# Side-chain replacements in a minibinder against an Enterococcus DUF1642 protein

The target was a DUF1642 domain-containing protein from Enterococcus. Its binding site was almost entirely helical, with aromatic and aliphatic side chains interspersed among polar and charged ones.

Target sequence: MKGLKQLISEKEKDLQSLENSLGLGFPIIEQAKTTRICYLQAELENLRTLDEQPELNENQKIVFDFLKNEFKRNDLQFTLWSFTEDVYERLEIGVSSLPHAEAWGKLKEKQKFEVLTVFARWGLEQEVVNEK

Starting binder, 70 residues in three helices: MTLEFVRRAFEGYPLEEQLKRYKGVKELLEELRSILQKLGISSTMPIVRALSEEISVIQEVIEEVEAKIN

Folding the sequences together gives this model.
């Protein structure tokens, strides 16, 4: 399977190749190339932002593993629903028997940012594999 | 996730409790989206799109439940 760094590298090569071909075709073709260059540049910026995220701690791994496993069984929307429903139950009671809800409650705000970004990165990598 | 799935999520509760639960889940989804937005991750990301779509569906169901209570 391709990782995020490999996807970035492939997109960089595509961008370079497209930029190198500028000025070689008819005006409508050149306009299409310029449009595609803009999309590739925006896509690369998003992917590079994802690649900068640090490794997860133990509680973050518990949350990530739940999100990953639920996503494999269902889709992204059901995964997010199930996760938020479990977190809501913990807020009502103050504790929970569900490890991912307890782990989420122990995360600082920055750690919540990190695990959601890593999950988003992982999910994006799965979509790339399926689309190729 | 369909409207029908969300409509049935809390069927075992009285309408007032259903409303509380829908609003609570919506608020948590909005918190998740806010976290991603603070990082500068925007609507081009599948997770942000999924959150926005889910929030919209839940809001529609909230309005349906409020209408039943009134």
């Amino acid at each position: 399977m391709k990782g995020l760094k490999q996807l970035i590298s492939e997109k960089e090569k595509d961008l370079q190749s497209l930029e190198n071909s500028l000025g070689l075709g008819f005006p409508i073709i050149e306009q299409a190339k310029t449009t595609r260059i803009c999309y590739l540049q925006a896509e690369l910026e998003n992917l590079r932002t994802l690649d900068e995220q640090p490794e997860l701690n133990e509680n973050q791994k518990i949350v990530f593993d739940f999100l990953k496993n639920e996503f494999k069984r269902n889709d992204l929307q059901f995964t997010l629903w199930s996760f938020t429903e479990d977190v809501y139950e913990r807020l009502e009671i103050g504790v929970s028997s569900l490890p991912h809800a307890e782990a989420w409650g122990k995360l600082k705000e920055k750690q919540k940012f990190e695990v959601l970004t890593v999950f988003a990165r992982w999910g994006l990598e799965q979509e790339v594999v399926n689309e190729k | 996730m369909t409207l029908e799935f969300v409509r049935r999520a809390f069927e075992g509760y009285p309408l007032e409790e259903q409303l509380k639960r829908y609003k609570g889940v919506k608020e948590l989804l909005e918190e998740l989206r806010s976290i991603l937005q603070k990082l500068g991750i925007s609507s081009t990301m599948p997770i942000v799109r999924a959150l926005s779509e889910e929030i919209s569906v839940i809001q529609e169901v909230i309005e349906e439940v409020e209408a039943k209570i009134n």

Each step made one or two replacements in the incumbent, the best design up to that point. All structures and changes in binding were computed, and none was checked by measurement.

## 1. M1F

The binder's Met1 touched the target's Gln77, Phe78 and Trp81, and its backbone hydrogen-bonded to Gln77. With M1F introduced, predicted affinity fell sharply. The complex could not be modelled reliably; perhaps a rigid ring fitted less readily than flexible methionine.

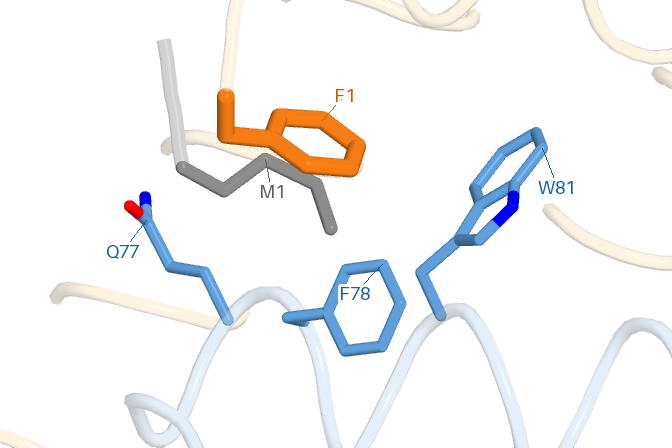
M1F, with the old side chain in gray, the new in orange, and target residues Gln77, Phe78 and Trp81 in blue. The close-ups each come from a single predicted structure, whose polar contacts are dashed; the description keeps to bonds found in a majority of the models.

## 2. F5L and L28M

The binder's Phe5 lay against the target's Phe78 and Trp81, and its Leu28 against Thr84, Val87, Tyr88 and Leu91. The computed effect of F5L with L28M was strongly unfavorable. No dependable binding geometry emerged, and neither replacement could be blamed separately.

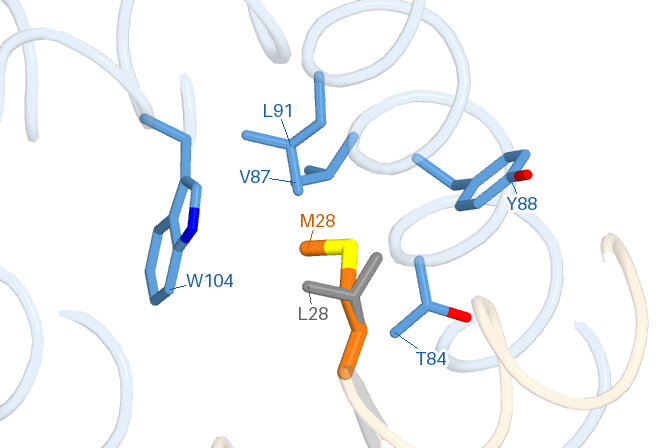
L28M, overlaid on the earlier pose, near target residues Thr84, Val87, Tyr88 and Leu91.

## 3. L32H

Leu32, in the binder's second helix, sat among the target's Phe83, Thr84, Trp104 and Leu116. In the L32H variant, predicted binding was far weaker than in the incumbent. Its placement was uncertain, but burying a polar ring in this largely hydrophobic pocket was probably costly.

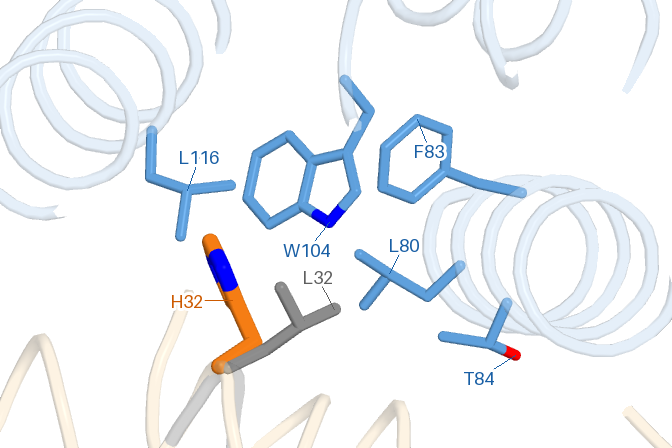
L32H, overlaid on the earlier pose, among target residues Phe83, Thr84, Trp104 and Leu116.

## 4. F5I and T44R

F5I removed the binder's ring beside the target's Phe78 and Trp81, while T44R altered a loop residue with no lasting target contact. The variant's predicted affinity decreased greatly, and no trustworthy complex was obtained. Lost aromatic packing was a plausible cause, although the arginine could also have contributed.

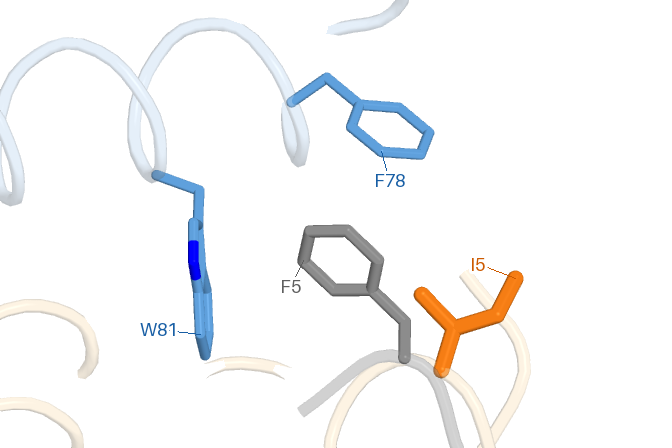
F5I beside target residues Phe78 and Trp81.

## 5. E54N

Glu54, in the binder's third helix, rested on the target's Gln77 and Trp81. As a result of E54N, predicted affinity increased, and the variant became the incumbent. Asn54 hydrogen-bonded to both the backbone and the side chain of the target's Gln77. These bonds, well suited to a short amide, apparently outweighed the loss of the binder's Met1 bond to Gln77 and of its Ala9 and Phe10 contacts with Trp81.

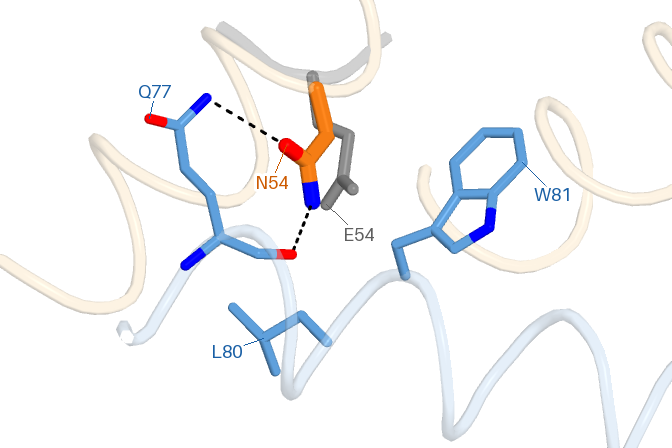
E54N with target residues Gln77, Leu80 and Trp81.

## 6. L29H

In the incumbent's second helix, Leu29 touched the target's Thr84. L29H was predicted to improve binding greatly and was carried forward. His29 kept that contact, hydrogen-bonded to Thr84 and reached the target's Trp81, against which the binder's Ala9 and Phe10 settled again. Histidine probably suited this spot by offering both a flat ring to the tryptophan and a polar partner to the threonine.

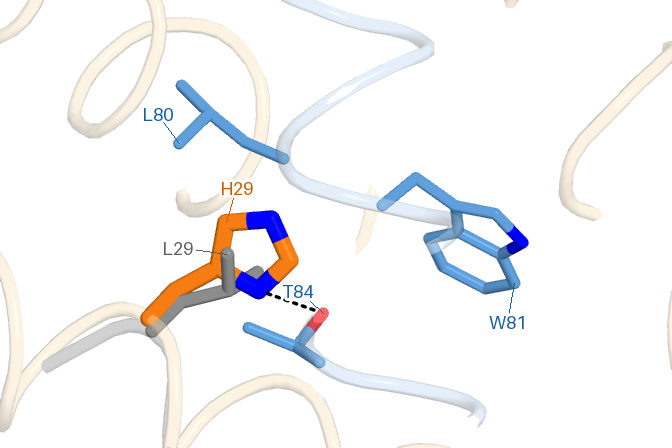
L29H with target residues Leu80, Trp81 and Thr84.

## 7. G24I and H29F

The binder's Gly24 only grazed the target's Tyr88, whereas its His29 engaged Trp81 and Thr84. With G24I and H29F introduced, computed affinity fell steeply, and the binder could not be placed with confidence. Phenylalanine could not supply histidine's hydrogen bond, but added bulk at position 24 was also a possible cause.

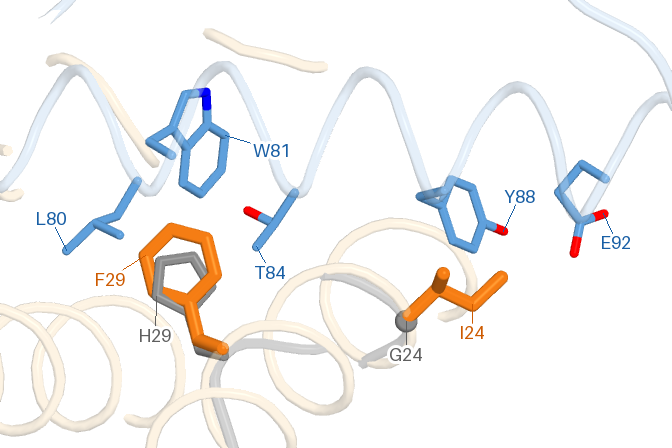
H29F and G24I, overlaid on the earlier pose, near target residues Trp81, Thr84 and Tyr88.

## 8. V57M

Val57, in the binder's third helix, had no consistent partner on the target. The predicted effect of V57M was neutral, and the incumbent stood. Met57 brushed the target's Gln77, probably too lightly to matter, and the binder's Met1 gained a backbone hydrogen bond to the target's Asp75.

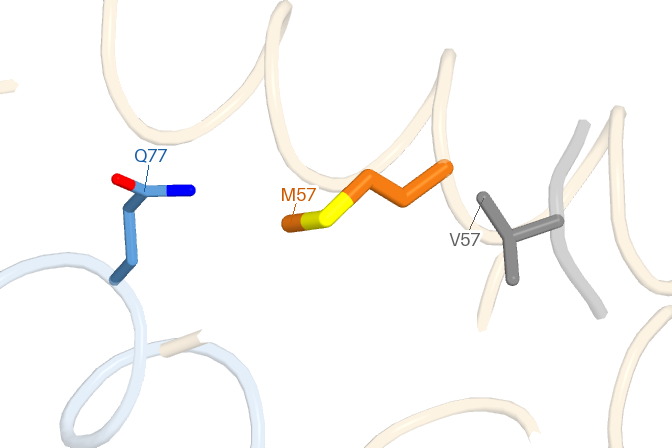
V57M near target residue Gln77.

## 9. G24R

Gly24, in the binder's second helix, lay just within reach of the target's Tyr88. In the G24R variant, modelled binding was weaker than in the incumbent. Arg24 leaned on Tyr88, but the binder's Val25 lost contact with that ring, suggesting that the long side chain displaced existing packing.

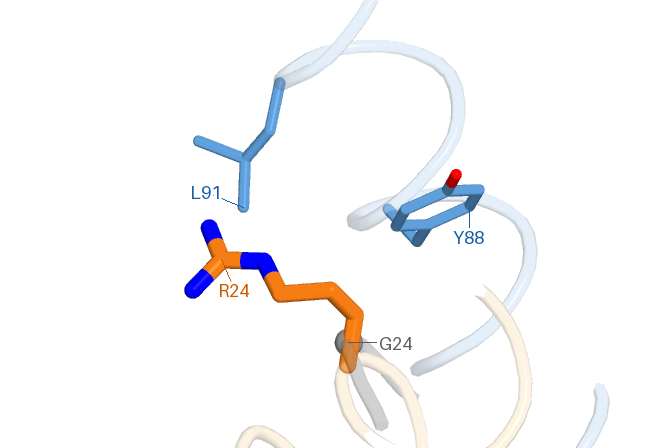
G24R beside target residues Tyr88 and Leu91.

## 10. E53H

The binder's Glu53 made marginal contact with the target's Gln77. The E53H variant's predicted affinity was maintained, and it was not adopted. His53 packed against Gln77 and the binder's Met1 regained its bond to that residue, but its Asn54 lost the bond to the glutamine side chain. The gains and loss may have cancelled.

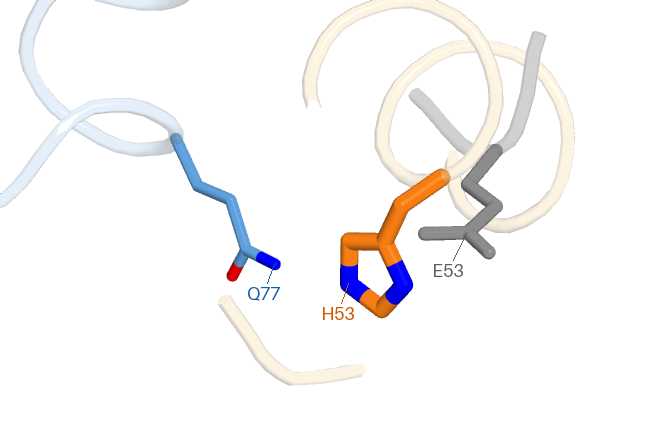
E53H beside target residue Gln77.

## 11. I58W

Ile58, in the binder's third helix, flanked the target's Trp81. As a result of I58W, computed affinity decreased. Trp58 still touched Trp81, but the binder's Val6, Phe10 and Tyr22 no longer did. The larger ring seemingly disrupted this cluster, at a cost that a new salt bridge from binder Arg21 to target Glu85 did not repay.

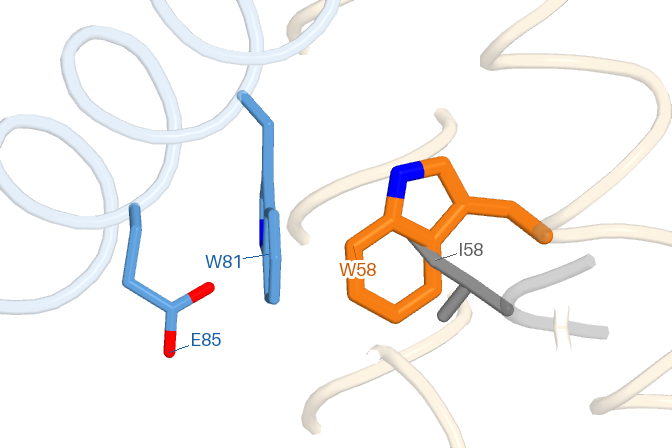
I58W with target residues Trp81 and Glu85.

## 12. L51W and E53Y

The binder's Leu51 contacted the target's Leu80, and its Glu53 skimmed Gln77. Together, L51W and E53Y were predicted to reduce binding. Trp51 additionally reached the target's Leu116 and Tyr53 lay against Gln77, but the binder's Leu32 lost Leu116, and its His29 and Asn54 each lost a hydrogen bond. Crowding seemed likely, though neither replacement was tested alone.

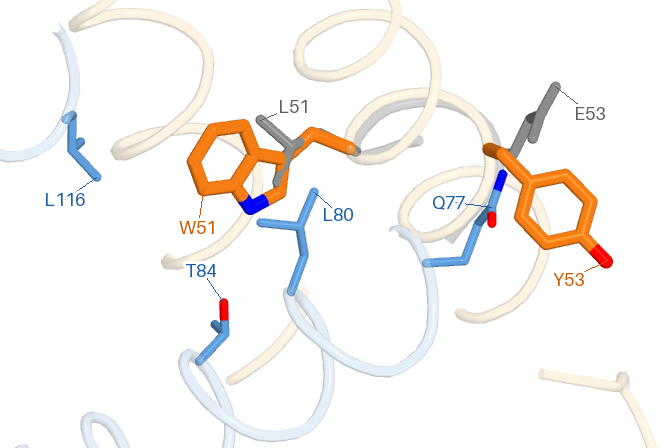
L51W and E53Y with target residues Gln77, Leu80, Thr84 and Leu116.

## 13. F5Y

Phe5, in the binder's first helix, met the target's Phe78 and Trp81. With F5Y introduced, predicted affinity held steady, and the incumbent remained. Tyr5 kept both contacts. Set beside steps 2 and 4, this suggested that the ring mattered, although each of those steps included a second replacement.

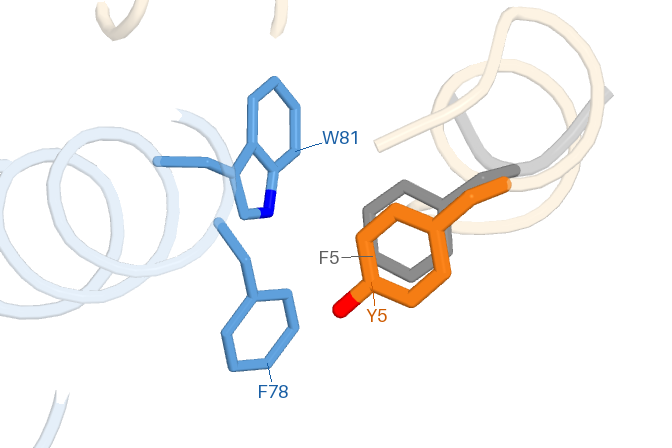
F5Y beside target residues Phe78 and Trp81.

## 14. V6I

The binder's Val6 also bordered the target's Trp81. The computed effect of V6I was neutral, and it was not retained. Ile6 preserved the contact while the binder's Met1 slipped off the target's Gln77 and Trp81 and a few contacts formed elsewhere, so the extra carbon apparently just redistributed packing.

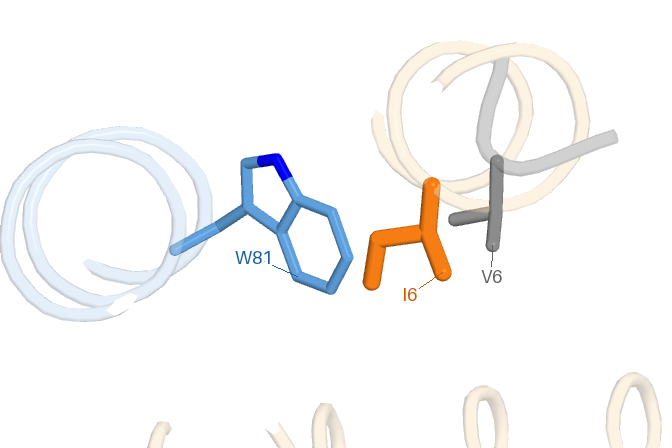
V6I beside target residue Trp81.

## 15. K38R

Lys38, late in the binder's second helix, rested on the target's Phe113. In the K38R variant, predicted binding was about as strong as in the incumbent, which was kept. Arg38 retained the contact and formed a salt bridge with the target's Glu109, perhaps too exposed to water to add much.

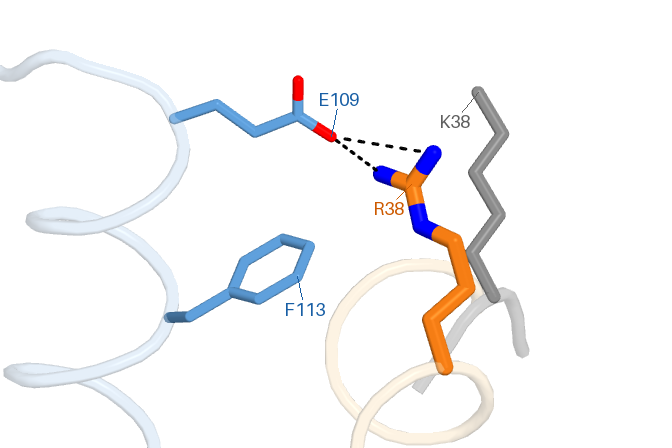
K38R with target residues Glu109 and Phe113.

## 16. L28F

The binder's Leu28 nestled among the target's Thr84, Val87, Tyr88 and Leu91. The L28F variant's predicted affinity decreased. Phe28 reached the target's Trp104 but gave up Tyr88 and Leu91, and the salt bridge from binder Lys20 to target Glu92 disappeared. The pocket appeared to prefer leucine's shape to a larger, flat ring.

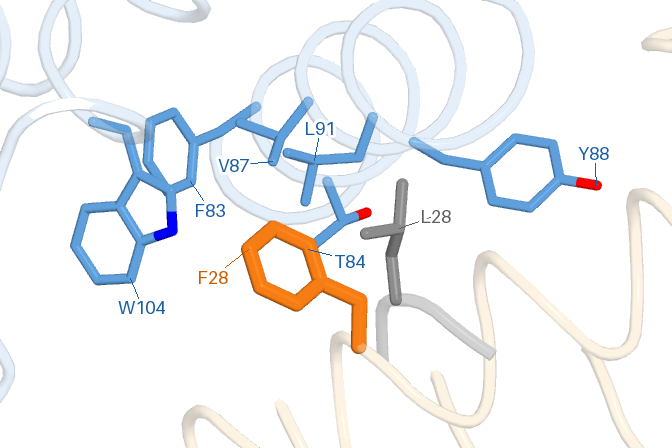
L28F among target residues Thr84, Val87, Tyr88, Leu91 and Trp104.

## 17. L39N and V57M

The binder's Leu39 touched the target's Phe113, while its Val57 had no stable contact. As a result of L39N with V57M, predicted affinity increased, and both were kept. Asn39 stayed against Phe113, and Met57 grazed the target's Gln77. The binder's Met1, Leu32 and Ile35 gained contacts with the target's Asp75, Thr84 and Lys112, respectively, while its Lys38 left Phe113. Because V57M alone had been neutral, L39N or the combination was the likely cause, but the local contacts did not explain why.

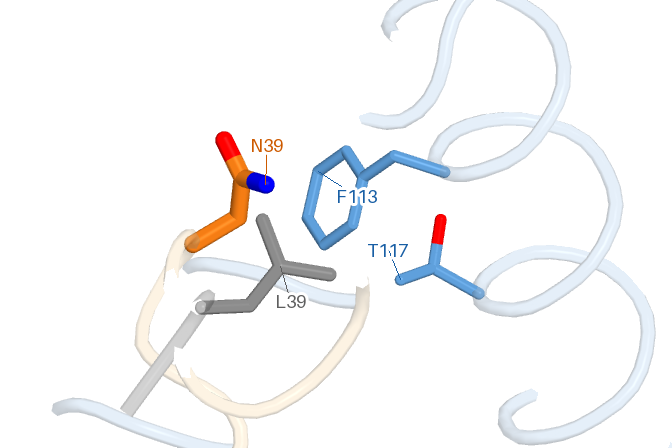
L39N with target residues Phe113 and Thr117.

## The resulting design and the target's preferences

The best design carried L29H, L39N, E54N and V57M, and was predicted to bind far better than the starting binder, with a confidently modelled interface.

Final sequence: MTLEFVRRAFEGYPLEEQLKRYKGVKELHEELRSILQKNGISSTMPIVRALSENISMIQEVIEEVEAKIN

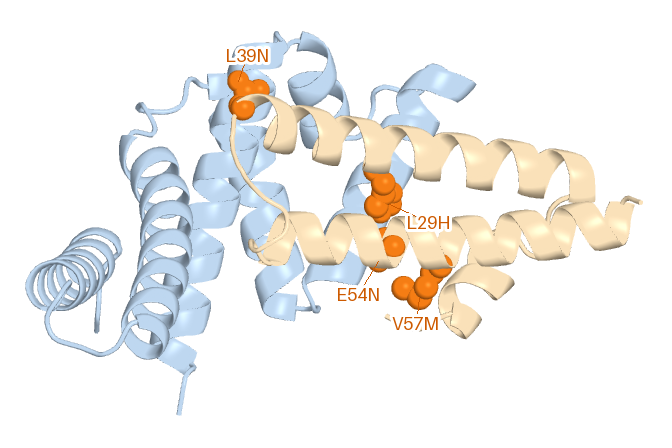
The whole final complex, with the target in pale blue, the binder in pale orange, and side chains differing from the start as orange spheres.

The predictions favored a binder that closely surrounded the target's Trp81, with methionine at position 1, phenylalanine or tyrosine at 5, valine or isoleucine at 6, and isoleucine at 58. Along the second helix, they favored leucines at 28 and 32 for the largely hydrophobic pockets. Polar residues served best where they combined packing with hydrogen bonding, as His29 did at the target's Thr84 and Asn54 at its Gln77. Asparagine at 39 was favored alongside methionine at 57, whereas single replacements at 38, 53 and 57 made little difference.

The predictions disfavored histidine at 32, arginine in place of glycine at 24, and bulky aromatic rings at 1, 28 and 58, and possibly at 51. Larger side chains were best avoided where their new contacts came at the expense of neighboring packing or hydrogen bonds.